Designing a nanobody against a bAvd-like domain-containing protein

This site on a bAvd-like domain-containing protein from Candidatus Accumulibacter poses a problem of mixed chemistry. Its largely helical surface sets acidic side chains and arginines among hydrophobic ones, so a binder must cover greasy patches without stranding charges away from water. All structures and binding effects described here come from computation, and none is measured.

Target sequence: MKTTSTGYAAAPLYVDAFALCEWLLGHFGDDSRVVPQALCRCALTLFEAITLALKGRRREEHVEIADEHLIRLRAQLRLAQAMRYLSEAQMLHALERADAIGRQLGGWLRSFEPI

Starting nanobody: QVQLQESGGGLVQAGGSLRLSCAASGRTSSIRAMGWFRQAPGKEREFVAAIILSFGVTYDADSVKGRFAISRDNAKNTVYLQMNSLKPEDTAVYYCAAATSVSSVPKPEKYDYWGQGTQVTVSS

Residues are numbered sequentially along each chain, not by an antibody scheme. Changes are always in the nanobody. Each mutant is built from and compared with the baseline, the best design so far.

Mutant 1. What does F55M, in CDR2, do?

Prediction: The modelled interaction gets much stronger, and this becomes the baseline. Methionine keeps phenylalanine's contacts with target D67, G102, L105 and G106, giving up L70. With no contact added, the gain may come from a flexible chain fitting the glycine-lined surface better than a rigid ring.

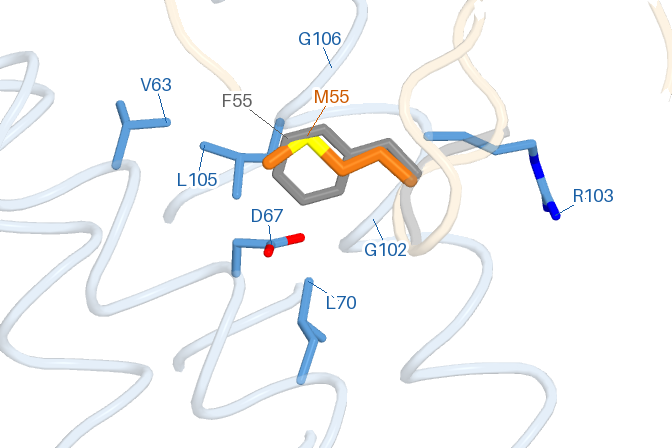
F55M near target D67, G102, L105 and G106, with the old side chain gray, the new one orange and target residues blue. Each close-up shows one of several predicted models, with close polar atoms joined by dashes; the text goes by what most predictions agree on, which may be fewer bonds.

Mutant 2. How does I52L/V57T/S101H, spanning CDR2 and CDR3, fare?

Prediction: The predicted effect is strongly negative, with no reliable binding mode found. In the baseline, V57 rests against target G106 and R110, while I52 and S101 only graze the target. Threonine makes a nonpolar contact polar, but any of the changes could be responsible.

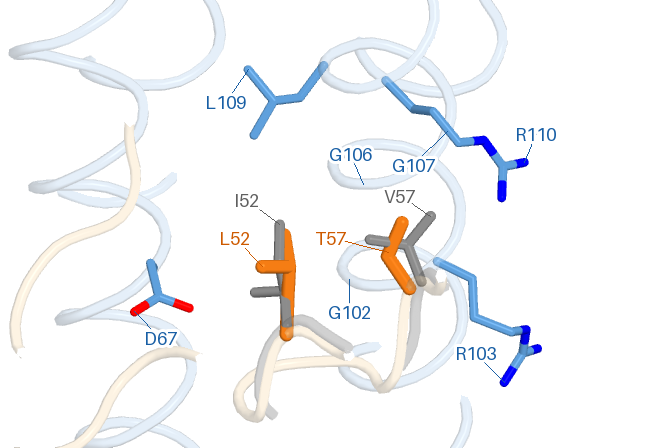
V57T and I52L, placed on the baseline's pose, near target D67, G106, L109 and R110.

Mutant 3. What follows from I52V/S54N/S101I, in the same loops?

Prediction: Affinity is expected to fall sharply, and the complex cannot be placed with confidence. Baseline S54 hydrogen-bonds to target D67, touches I71 and has a backbone bond to R74. Asparagine may disturb this arrangement, though its effect is not isolated.

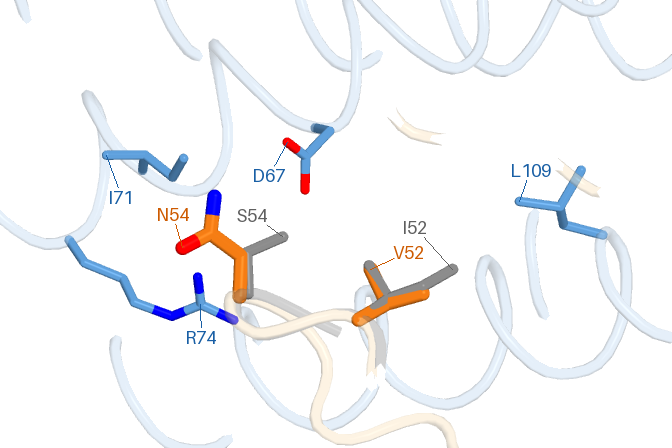
S54N and I52V, placed on the baseline's pose, near target D67, I71, R74 and L109.

Mutant 4. What is the effect of T58Y/Y59R/S101N?

Prediction: The modelled interaction gets far weaker, leaving no dependable pose. In baseline CDR2, T58 makes a backbone hydrogen bond to target R110, while Y59 lies against R110 and I115 and bonds to E113. Replacing that ring with a positive charge beside the target's arginine is one possible cause.

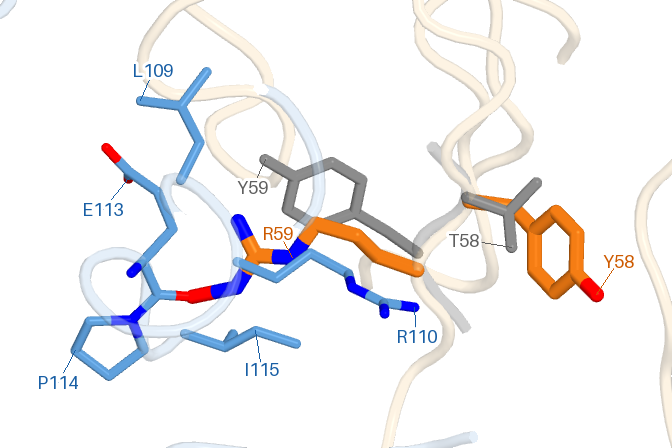
Y59R and T58Y near target R110, E113 and I115.

Mutant 5. How do the smaller residues of S54G/S101A perform?

Prediction: They are expected to reduce affinity. G54 bonds through its backbone to target D67 and R74 but no longer touches I71. Nanobody R32 also leaves I71 and moves its salt bridge from D67 to E68, and framework F47 loses target I115. Reduced hydrophobic contact may explain the decline.

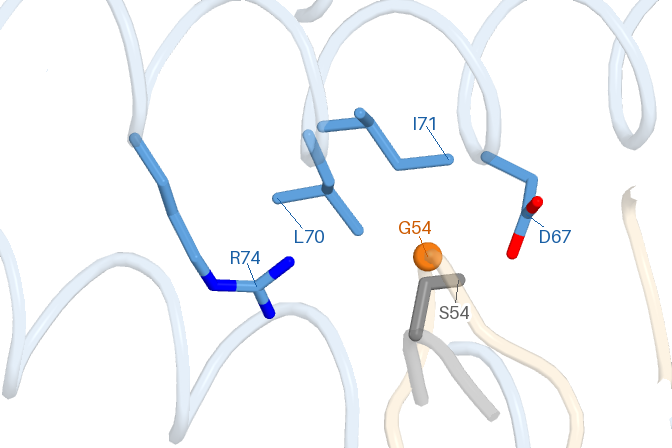
S54G near target D67, I71 and R74.

Mutant 6. What happens with V102D, in CDR3?

Prediction: This single change has a large negative predicted effect, and no convincing complex emerges. V102 sits against target D67 and bonds through its backbone to E64. Aspartate brings a negative charge to these acids, so repulsion is a likely cause.

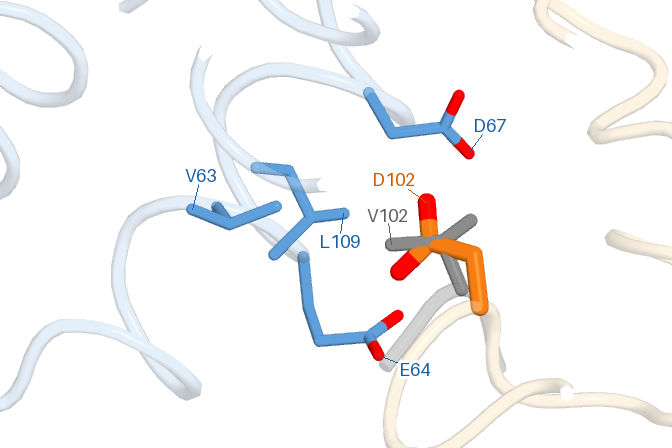
V102D, placed on the baseline's pose, near target V63, E64 and D67.

Mutant 7. What does R32S, in CDR1, do?

Prediction: It is expected to reduce affinity greatly, and the pose becomes uncertain. R32 forms a salt bridge with target D67 and leans on I71. Serine has neither the charge nor the reach, which probably explains the loss.

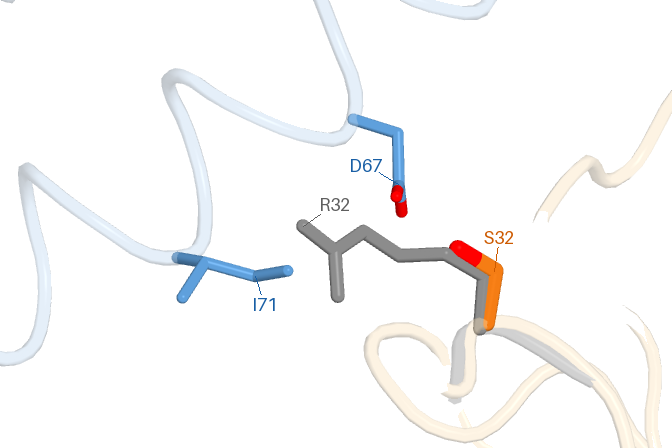
R32S, placed on the baseline's pose, near target D67 and I71.

Mutant 8. How does S101F/P106T, within CDR3, compare?

Prediction: The modelled interaction is much weaker. F101 makes fuller contact with target E64 than serine, but T106 only brushes target I115, where proline packed. Nanobody T58 also loses its bond to target R110. Removing proline may loosen the loop, or the new ring may be at fault.

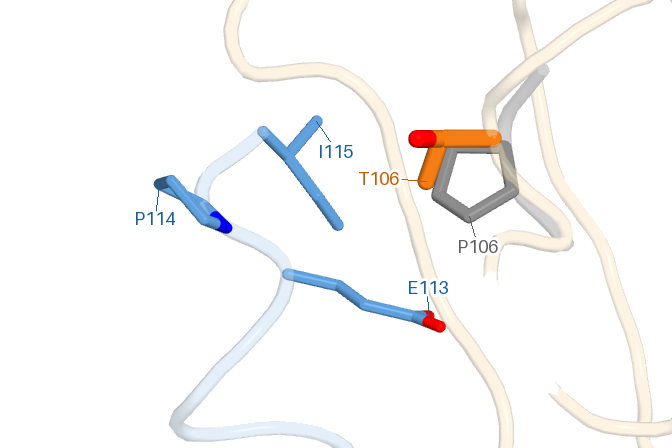
P106T near target E113, P114 and I115.

Mutant 9. What comes of M55Y/Y59W, in CDR2?

Prediction: The predicted effect is positive, and both changes enter the baseline. Y55 hydrogen-bonds to target D67 and reaches L70 while leaving G106. W59 keeps target R110 and gains L109, giving up E113 and I115. Nanobody S54 loses its contacts, but CDR3 adds bonds from S103 to target E64 and from S104 and K110 to target E60. Neither change can be credited alone.

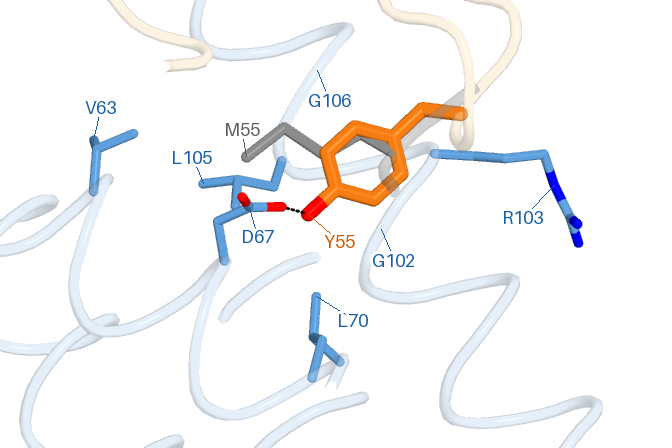
M55Y near target D67, L70, G102 and L105.

Mutant 10. What is the result of R32M/V105N/P106T?

Prediction: Expected affinity drops steeply, with no trustworthy pose. Methionine cannot form R32's salt bridge with target D67, consistent with the result for serine. The CDR3 changes may contribute, since V105 makes a backbone bond to target E113 and P106 contacts E113 and I115.

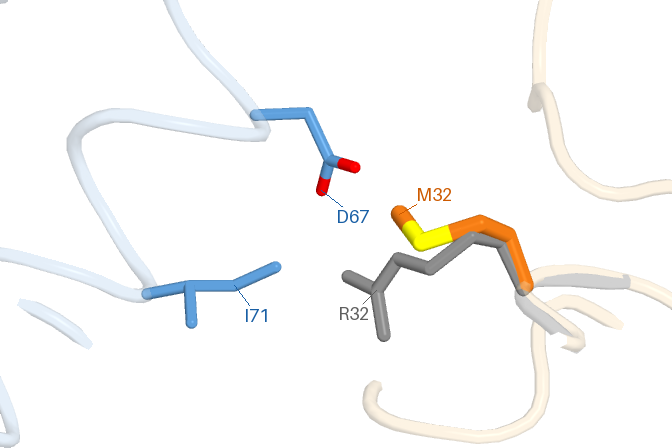
R32M, placed on the baseline's pose, near target D67 and I71.

Mutant 11. How does Y55F/T58Y fare in CDR2?

Prediction: The predicted effect is strongly negative, and the binding mode is unresolved. Phenylalanine lacks the hydroxyl that Y55 offers target D67. A bulky Y58 might also upset the backbone bond to target R110, but the two effects cannot be separated here.

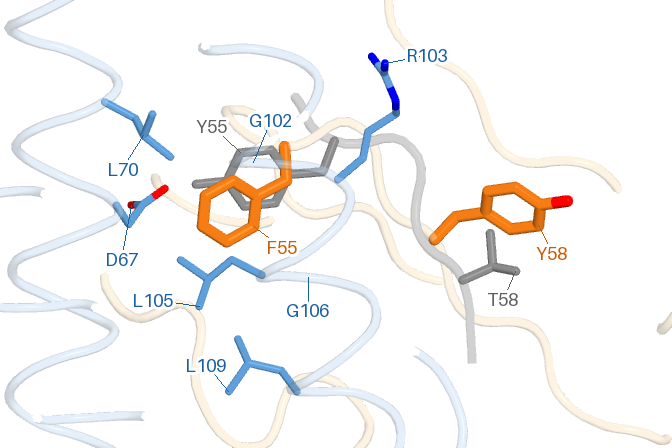
Y55F and T58Y near target D67, L70, G102 and L109.

Mutant 12. What does S101R, in CDR3, do?

Prediction: The modelled interaction is essentially unchanged, so the baseline keeps serine. Arginine lies against target E64, which serine only grazes, but forms no salt bridge. Placing a positive charge near an acid is apparently not enough.

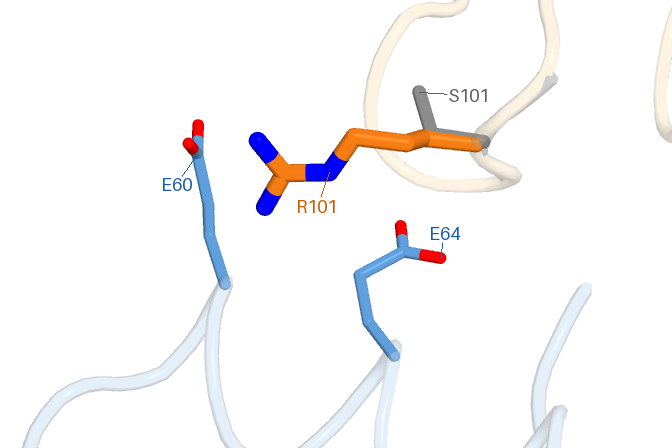
S101R near target E60 and E64.

Mutant 13. What follows from S103T/S104R/K110A, all in CDR3?

Prediction: The set is expected to enhance affinity and is carried forward. T103 keeps serine's hydrogen bonds to target E64 and adds packing against V63 and E64. R104 turns a hydrogen bond with target E60 into a salt bridge, replacing the one lost with nanobody K110, and keeps the backbone bond to E113. Packing and charge pairing may both help.

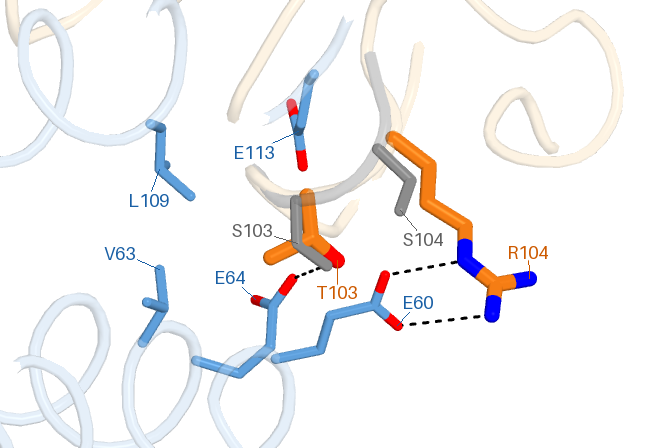
S103T and S104R near target E60, V63, E64 and E113.

Mutant 14. What is the effect of Y55F alone?

Prediction: The modelled interaction gets much weaker. The ring still meets target L70 and G102, but its hydrogen bond to D67 is gone. Nanobody S54 picks up a bond to D67 without making up the loss, and T103 packs less against target E64. A ring here seems to need its hydroxyl.

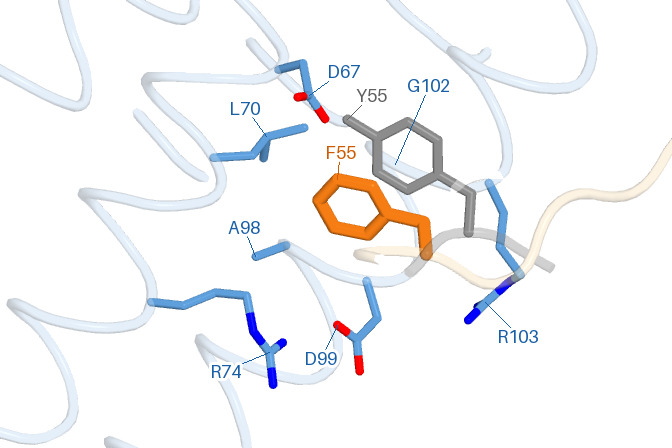
Y55F near target D67, L70 and G102.

Mutant 15. How does R32N/S101K/T103K perform?

Prediction: A large loss of affinity is expected, and no credible pose is found. Asparagine removes R32's salt bridge with target D67, while lysine replaces T103's close fit against target V63 and E64. Extra CDR3 charge does not rescue the mutant, and losing R32 could be explanation enough.

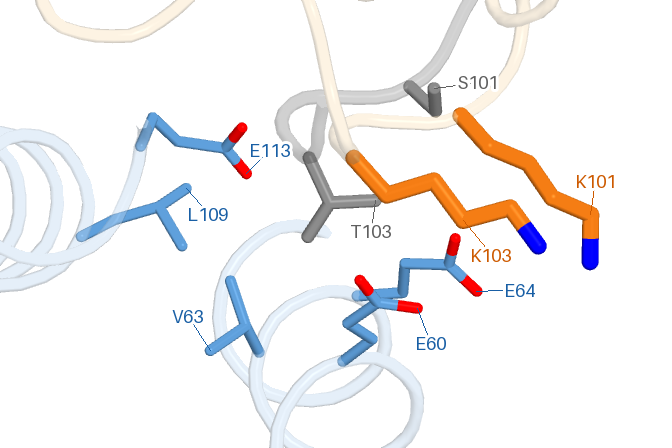
T103K and S101K, placed on the baseline's pose, near target E60, V63 and E64.

Mutant 16. What comes of S54Y/Y55M/T103F?

Prediction: The predicted effect is positive, giving a new baseline. Y54 contacts target I71 and makes a backbone bond to R74, where serine had no steady contact. M55 trades the D67 hydrogen bond for packing on target D67, L105, G106 and L109. F103 gives up its hydrogen bonds to target E64 but extends to L109 and E113, while nanobody S101 now bonds to E64 and R32 adds target E68. Broader hydrophobic coverage plausibly drives the joint gain.

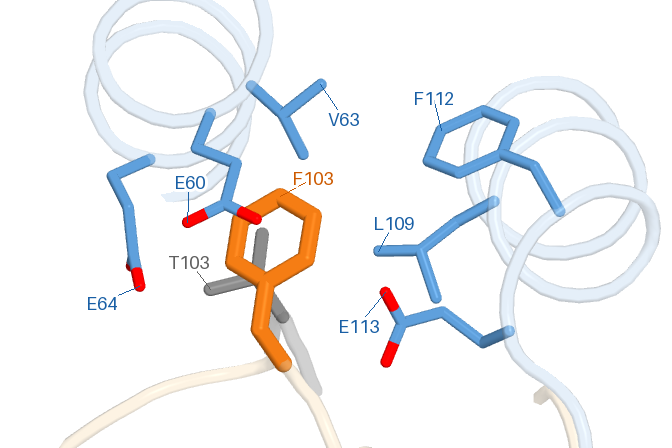
T103F near target E60, V63, E64, L109 and E113.

Mutant 17. What does V57Y/F103W/P106A do?

Prediction: It is expected to reduce affinity substantially. Y57 adds target G107, and W103 reaches target R59 and F112 and bonds to the E60 backbone, but leaves E113. A106 only skims target I115, while nanobody I52 loses target L109 and T58 loses target R110. Larger rings or the missing proline may shift the loops enough to outweigh the new contacts.

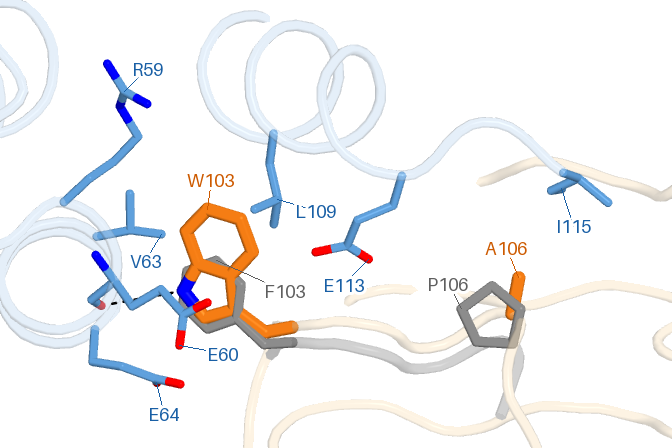
F103W and P106A near target R59, E60, L109 and I115.

The best design is mutant 16, which differs from the start by S54Y/F55M/Y59W/S103F/S104R/K110A. Its interface is confidently modelled, and its predicted binding is much stronger than the starting design's.

Final nanobody: QVQLQESGGGLVQAGGSLRLSCAASGRTSSIRAMGWFRQAPGKEREFVAAIILYMGVTWDADSVKGRFAISRDNAKNTVYLQMNSLKPEDTAVYYCAAATSVFRVPKPEAYDYWGQGTQVTVSS

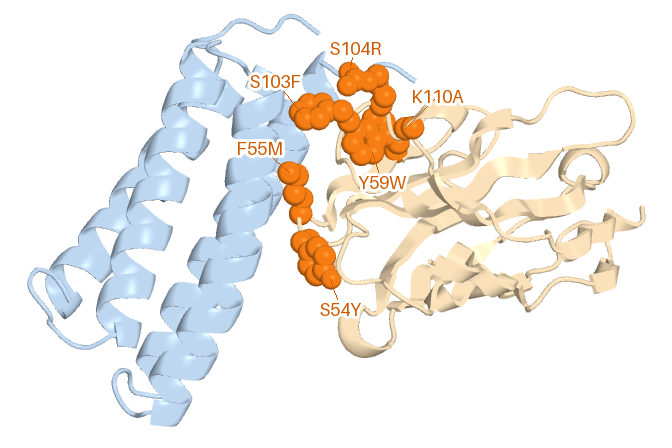
The final complex, with the target pale blue, the nanobody pale orange and side chains that differ from the start as orange spheres.

For this target, the predictions favor arginines that pair with its acids, around a hydrophobic center. Nanobody R32 bridges to target D67 and E68, and R104 to target E60. The center wants methionine at nanobody position 55, or tyrosine bonded to target D67, with V57 and V102 alongside. Y54 covers target I71, and W59 and F103 meet target L109, though these rings are supported only in combination. Nanobody T58 holds target R110 through its backbone, while P106 and framework F47 cover target I115.

The predictions argue most directly against replacing R32, placing an acid at nanobody position 102, or using phenylalanine at 55. Mutants that replace T58 or P106 also fare badly, although always with other changes present. Added bulk or charge appears to pay only when the surrounding loops stay well seated.